# A helical minibinder for a Pseudomonas phage head protein

A tryptophan on one of the target's helices marks this site, with leucines beside it and an aspartate one turn away. The target is a phage head protein from an unclassified Pseudomonas, possibly just one domain of it. Nothing here was measured: structures and outcomes alike were computed.

Target sequence: MQSPPCRRWLASHDPFWPRIDLTTLRHALDLCPSVSDVRLELATRVAVDHVAQDLAHWRKVLREQGYRYLEDLPVATDKQPGLACTYLRAVQVQTRQLLQRGFDSAAEVSHE

Starting binder, 74 residues: MEEERREITFFIKLILALRIMLGGADDDDDDERRRAEKFLKAFRKAGGDKIKRRKIFKKYRKVFSKFFKKIEKQ

The binder's first helix lay along the site, with Ile8, Ile12 and Ile15 against that tryptophan, the target's Trp58. Each variant was made from the best design so far and compared with it. All mutations were in the binder.

## The surface around the target's Trp58

The first variant carried Ile8Arg and Ile12Met, and predicted affinity improved. Arg8 still lay against the target's Trp58 and Leu62, giving up Val61 but adding a hydrogen bond to Gln65. Met12 kept isoleucine's contacts with the target's Leu55, Trp58 and Leu83 and also reached Leu62. Longer, flexible side chains seemed to suit both positions, though neither was tested alone. Both mutations were carried forward.

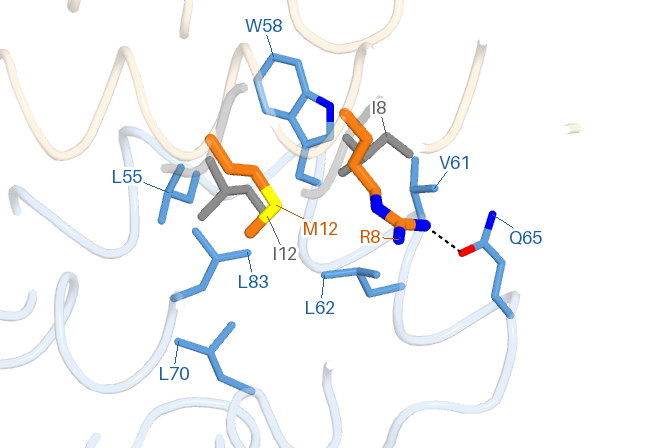
Ile8Arg and Ile12Met near the target's Leu55, Trp58, Leu62 and Gln65, with old side chains gray, new ones orange and target residues blue. In every panel, a dashed line is a polar contact in that particular model; the description keeps to bonds found in a majority of the models.

Lys13His with Ile15Arg gave a far worse predicted binder, with no reliable placement on the target. Lys13 had only grazed the target's Gln80 and Leu83, whereas Ile15 had packed against Asp54, Leu55 and Trp58. A bulky, charged group in that largely nonpolar spot was the likelier cause.

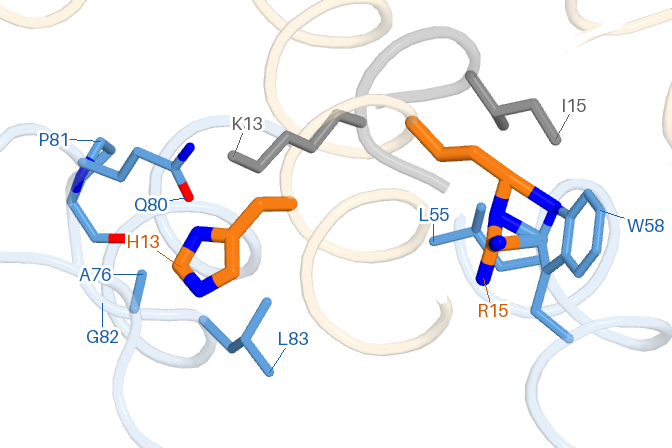
Lys13His and Ile15Arg near the target's Leu55, Trp58, Gln80 and Leu83.

Carrying Leu22Lys, Leu40Gly and Phe43Ile, the binder was expected to attach less firmly. It also sat differently. Lys22 left the vicinity of the target's Gln97 to lie against His50 and form a salt bridge with Asp54. Position 40 lost the target's Asp54, and position 43 traded Trp58 for Gln65. Shrinking two hydrophobic side chains on the second helix may have undermined the original arrangement.

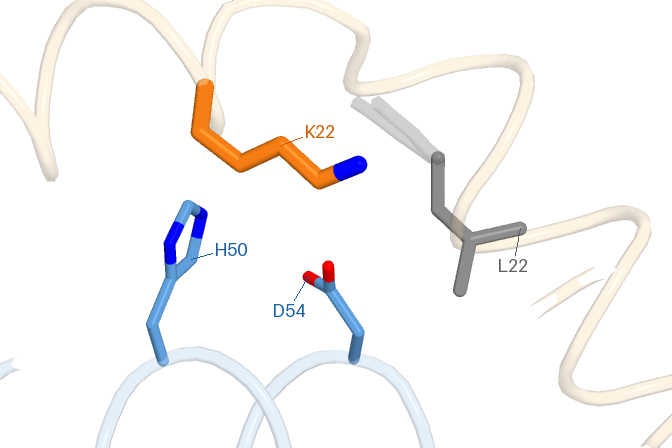
Leu22Lys near the target's His50 and Asp54, with the old binder laid onto the new pose.

With Met12Gly, Gly23Ala and Leu40Lys, predicted affinity worsened sharply, and no dependable complex emerged. Glycine removed the side chain spanning the target's Leu55, Trp58, Leu62 and Leu83, and it also tends to weaken helices. That was a plausible cause, although Leu40 had rested on the target's Asp54 and Gly23 had lain near Val93 and Gln97.

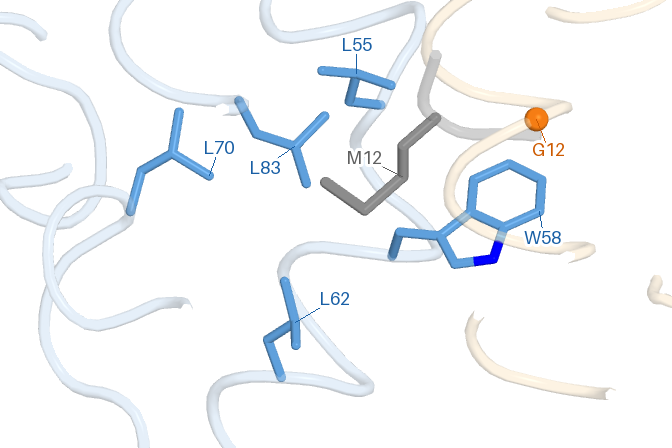
Met12Gly laid onto the earlier pose, near the target's Leu55, Trp58, Leu62 and Leu83.

Arg8Lys, Met12Ala and Arg44Ile made a much poorer predicted binder, whose position was unresolved. Alanine favors helices but was probably too small to fill methionine's place among the target's leucines. The variant also replaced the arginines that had hydrogen-bonded to the target's Gln65 and paired with Asp54.

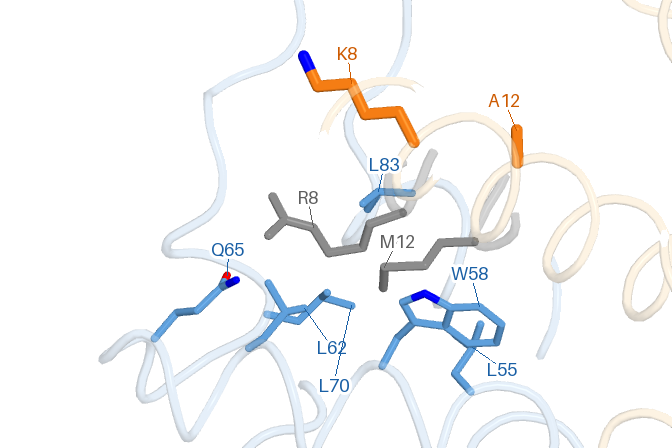
Met12Ala and Arg8Lys laid onto the earlier pose, near the target's Trp58, Leu62 and Gln65.

With Arg8Lys, Leu40Ile and Arg53His, the binder was modelled as holding less firmly. Lys8 still packed against the target's Trp58 and Leu62 and made a backbone hydrogen bond with Trp58, but merely rested against Gln65. His53 stayed on the target's Trp58 without arginine's hydrogen bond to His57, while Ile40 kept Asp54. Retaining the charge at position 8 may not have replaced arginine's reach and hydrogen-bonding geometry.

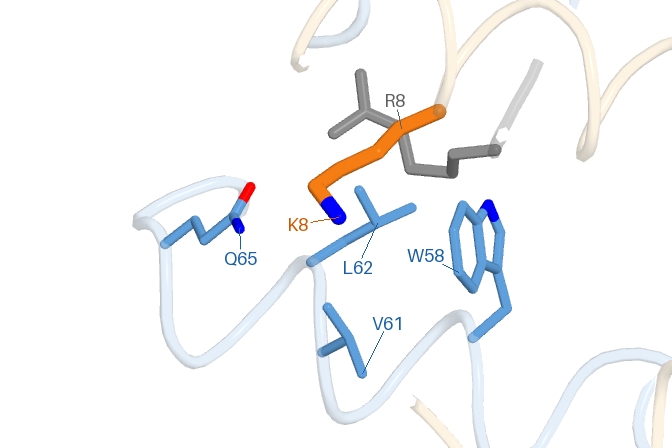
Arg8Lys near the target's Trp58, Val61, Leu62 and Gln65.

Next came Met12Tyr, Ile15Leu and Ile20Val. Computed affinity fell steeply, and the binder found no convincing placement. Tyrosine's rigid ring may have fitted poorly where methionine could bend. Leucine also changed the shape facing the target's Asp54, Leu55 and Trp58, and valine shortened the side chain that had covered Arg89 and Ala90.

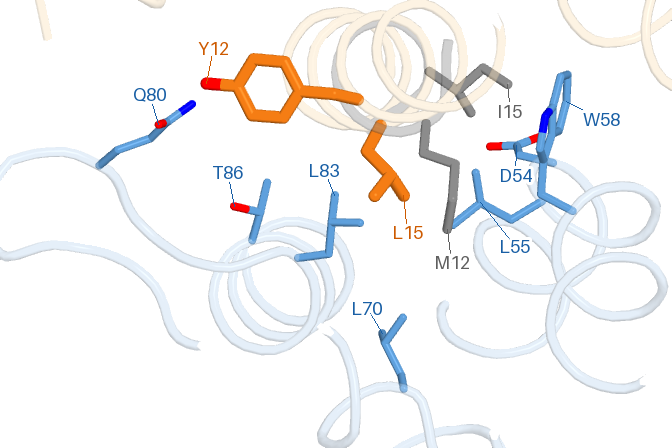
Met12Tyr and Ile15Leu laid onto the earlier pose, near the target's Leu55, Trp58 and Leu83.

Arg8Glu, Met12Lys and Gly48Arg yielded a far weaker predicted binder, again without a trustworthy pose. Lysine resembles methionine in length, but burying its charge among the target's leucines would be costly. Glutamate shortened the side chain that had reached the target's Gln65 and reversed its charge, while arginine replaced a loop glycine beside His57.

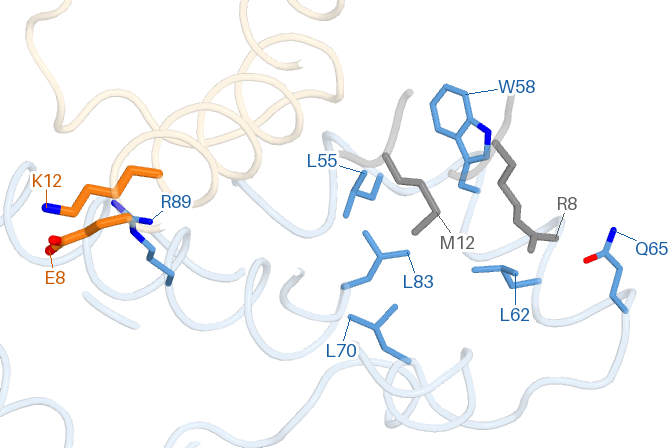
Met12Lys and Arg8Glu laid onto the earlier pose, near the target's Leu55, Trp58, Leu62 and Gln65.

## The target's Pro74 loop and Leu83

Carrying Arg5Ile, Thr9Ile and Arg44Ile, the binder was expected to attach more firmly. Arg5 and Thr9 had made no lasting target contact in the best design so far. Now Ile5 packed against the target's Tyr67 and Pro74, Ile9 against Pro74 and Leu83, and the binder's Met1 also reached Pro74. Ile44 rested on the target's Asp54 in place of a salt bridge. Covering the nonpolar loop surface probably outweighed that loss, and all three mutations were kept.

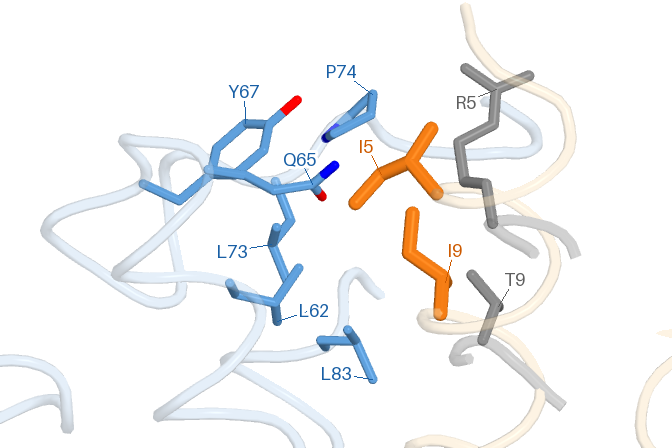
Arg5Ile and Thr9Ile near the target's Tyr67, Leu73, Pro74 and Leu83.

With Ile9Ala, Gly24Tyr and Arg33His, predicted affinity dropped markedly. Ala9 scarcely reached the target's Pro74 and Leu83, and the binder's Met1 lost Pro74 too. Tyr24 settled on the target's Val93, while position 33 remained out of contact. The result suggested that position 9 needed hydrophobic bulk, though losing the loop glycine could also have mattered.

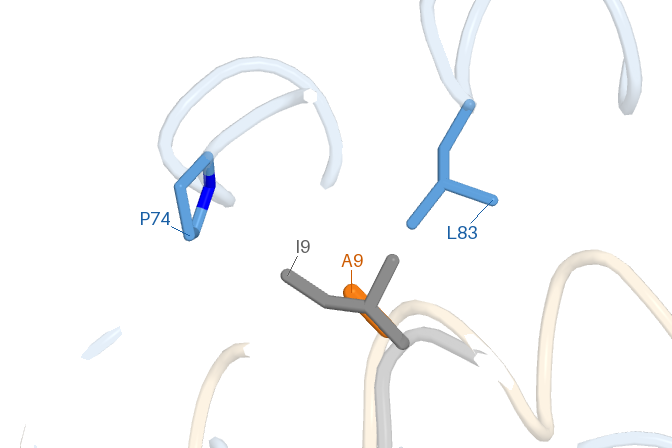
Ile9Ala near the target's Pro74 and Leu83.

Lys13Met, Phe43Met and Gly47Lys produced a worse predicted binder. Met13 kept the target's Leu83 and added Thr86, but lost lysine's hydrogen bond to Gln80. Lys47 packed against the target's His57, position 43 made no steady contact before or after, and the binder's Met1 left Pro74. The polar tip of Lys13 may have been worth more than extra packing.

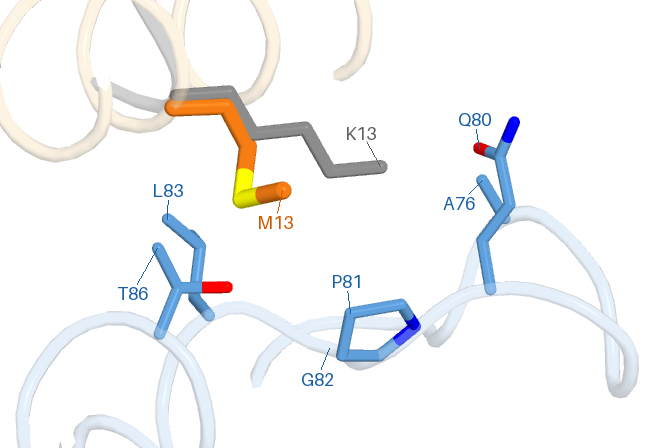
Lys13Met near the target's Gln80, Leu83 and Thr86.

With Arg8Gly, Lys13Ile and Leu22Gln, the binder was predicted to hold far less firmly. Gly8 only brushed the target's Trp58 and lost Val61 and Gln65. Ile13 packed against the target's Gln80, Pro81 and Leu83 without the hydrogen bond, while position 22 remained marginal. Contacts shifted elsewhere too, including loss of the backbone bond between the binder's Gly48 and the target's His57. Uncovering the tryptophan probably contributed.

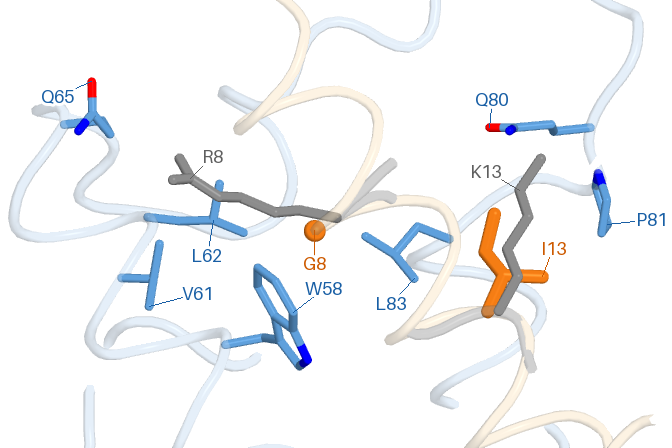
Lys13Ile and Arg8Gly near the target's Trp58, Gln65, Gln80 and Leu83.

## Around the target's Asp54 and His57

Met1Pro and Ile15Leu lowered predicted affinity greatly, leaving no credible pose. Met1 had lain on the target's Pro74, and Ile15 on Asp54 and Leu55. Leucine matches isoleucine in size but branches farther from the backbone. Its recurrence in a variant that could not be placed suggested a need for a particular shape at position 15.

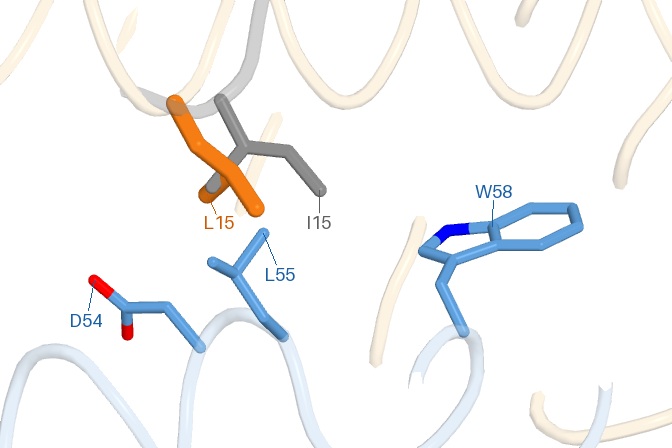
Ile15Leu laid onto the earlier pose, near the target's Asp54, Leu55 and Trp58.

Phe11Glu with Phe43Met gave a weaker predicted binder. Glu11 still lay against the target's Trp58 and gained a hydrogen bond to it, while Met43 made only glancing contact there. The binder's Arg8 lost its bond to the target's Gln65. An aromatic ring probably suited the tryptophan better than a carboxylate, which is costly to strip of water.

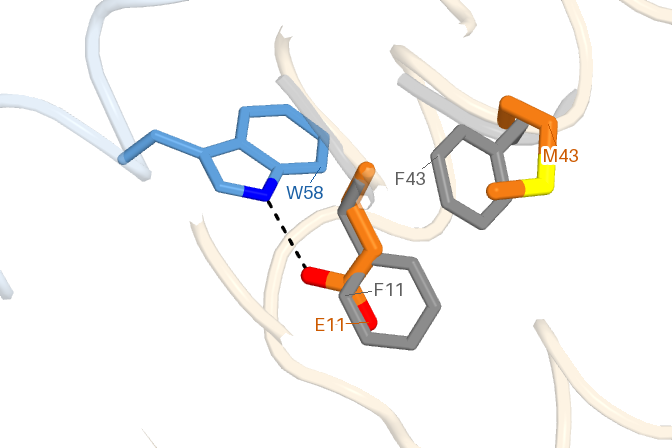
Phe11Glu and Phe43Met near the target's Trp58.

Carrying Asp26Ser, Gly47Lys and Phe68Gln, the binder was expected to attach more firmly, and all three were carried forward. Lys47 lay against the target's His57, which glycine had hardly reached, while positions 26 and 68 made no steady target contact. Lysine's long side chain may have helped, but it had also appeared in a weaker variant, so the contacts could not settle the credit.

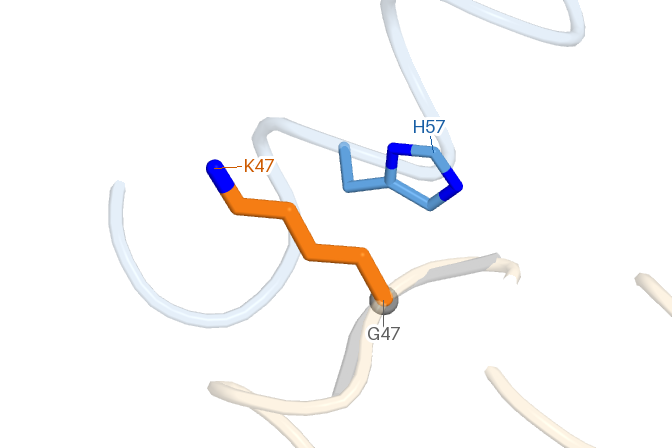
Gly47Lys near the target's His57.

With Lys13Met, Arg19Ala and Leu40Tyr, predicted affinity worsened severely, and the complex was no longer well defined. Methionine could not keep lysine's bond to the target's Gln80, and alanine removed the salt bridge to Asp54 and the packing on Gln94. Leu40 had no lasting target contact by then. Losing both polar anchors was a plausible explanation.

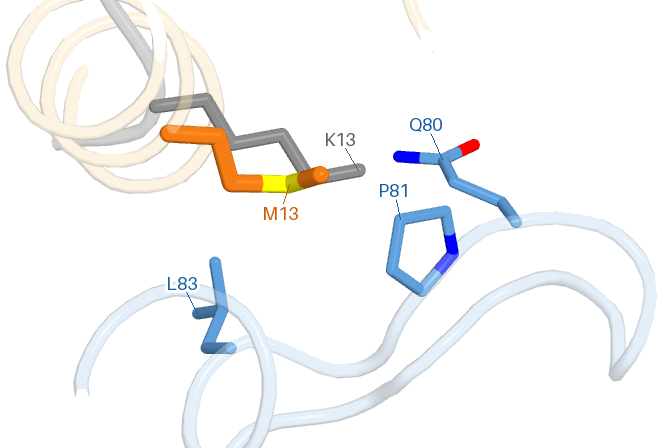
Lys13Met near the target's Gln80, Pro81 and Leu83.

Ile15Leu, Lys41Glu and Gly48Asn made a far poorer predicted binder, with no reliable pose. Leucine again replaced the isoleucine against the target's Asp54 and Leu55. Asparagine may also have disturbed the loop where Gly48 made its backbone hydrogen bond to the target's His57. Lys41 had been out of contact.

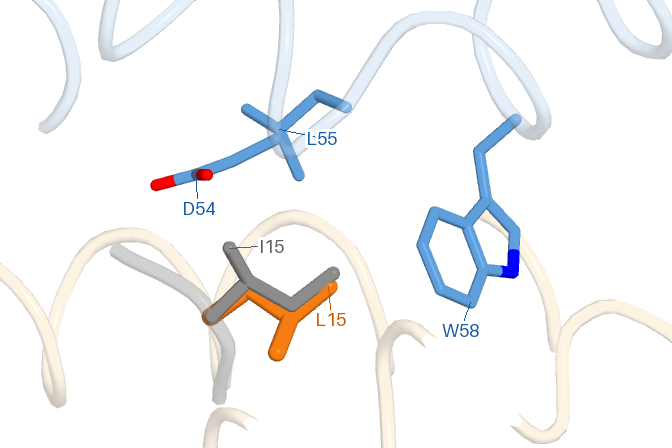
Ile15Leu near the target's Asp54, Leu55 and Trp58.

## The edge at the target's Arg89 and Val93

With Ala17Gln, Gly24Glu and Phe57Ala, the binder was modelled as attaching much less firmly. Glu24 formed a salt bridge with the target's Arg89 and packed on Val93, and Gln17 grazed Thr86. However, the binder's Arg33 came close to the target's like-charged Arg101. The binder's Phe57 had no steady target contact, so any cost of removing it probably arose within the fold.

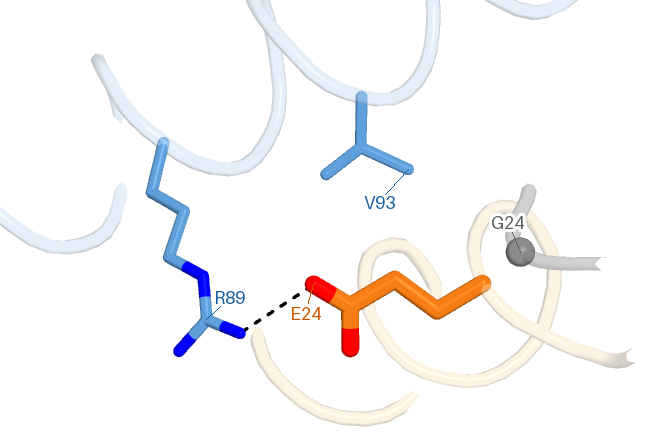
Gly24Glu near the target's Arg89 and Val93.

With Gly24Glu, Phe43Met and Glu72Ala, predicted affinity worsened. Glu24 again engaged the target's Arg89 and Val93, and the binder's Lys13 gained a hydrogen bond to the backbone of the target's Pro81. Positions 43 and 72 stayed out of contact. The contacts did not explain the decline; the binder's own structure may have depended on Gly24 or Phe43.

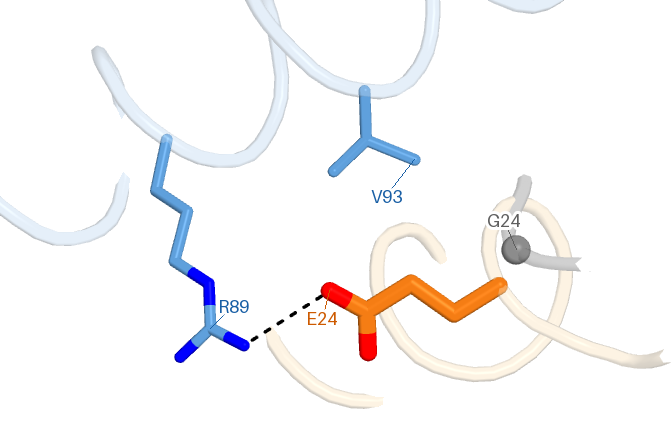
Gly24Glu, from the variant with Phe43Met and Glu72Ala, near the target's Arg89 and Val93.

## What the target wants from a binder

The best design combined Arg5Ile, Ile8Arg, Thr9Ile, Ile12Met, Asp26Ser, Arg44Ile, Gly47Lys and Phe68Gln. It was predicted to bind far better than the start, with a confidently modelled interface.

Final sequence: MEEEIRERIFFMKLILALRIMLGGASDDDDDERRRAEKFLKAFIKAKGDKIKRRKIFKKYRKVFSKFQKKIEKQ

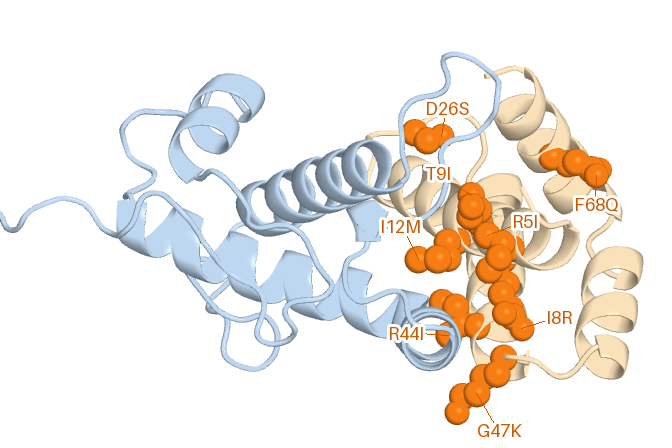
The final complex, with the target pale blue, the binder pale orange and side chains that differ from the start as orange spheres.

Mutations always came in groups, so preferences at single positions remained inferences. The predictions favored a first helix with flexible, hydrophobic Met12 among the target's Trp17, Leu55, Trp58, Leu62 and Leu83, aromatic Phe11 on Trp58, and branched Ile15 against Asp54 and Leu55. The binder's Ile5 and Ile9 covered the target's Pro74 region, while Leu16 and Ile20 extended the packing from Thr86 to Ala90.

Around that core they favored long, basic side chains: Arg8 lying across the target's Trp58 to reach Gln65, Lys13 bonding to Gln80, and Arg19 pairing with Asp54. The binder's Lys47 and the backbone of Gly48 met the target's His57.

The predictions disfavored variants with small, charged or aromatic residues at binder position 12, leucine or arginine at 15, or trimmed side chains at 8, 9 or 19. Variants replacing Lys13, Gly24, Leu40 or Phe43 also fared worse, even when they added a salt bridge.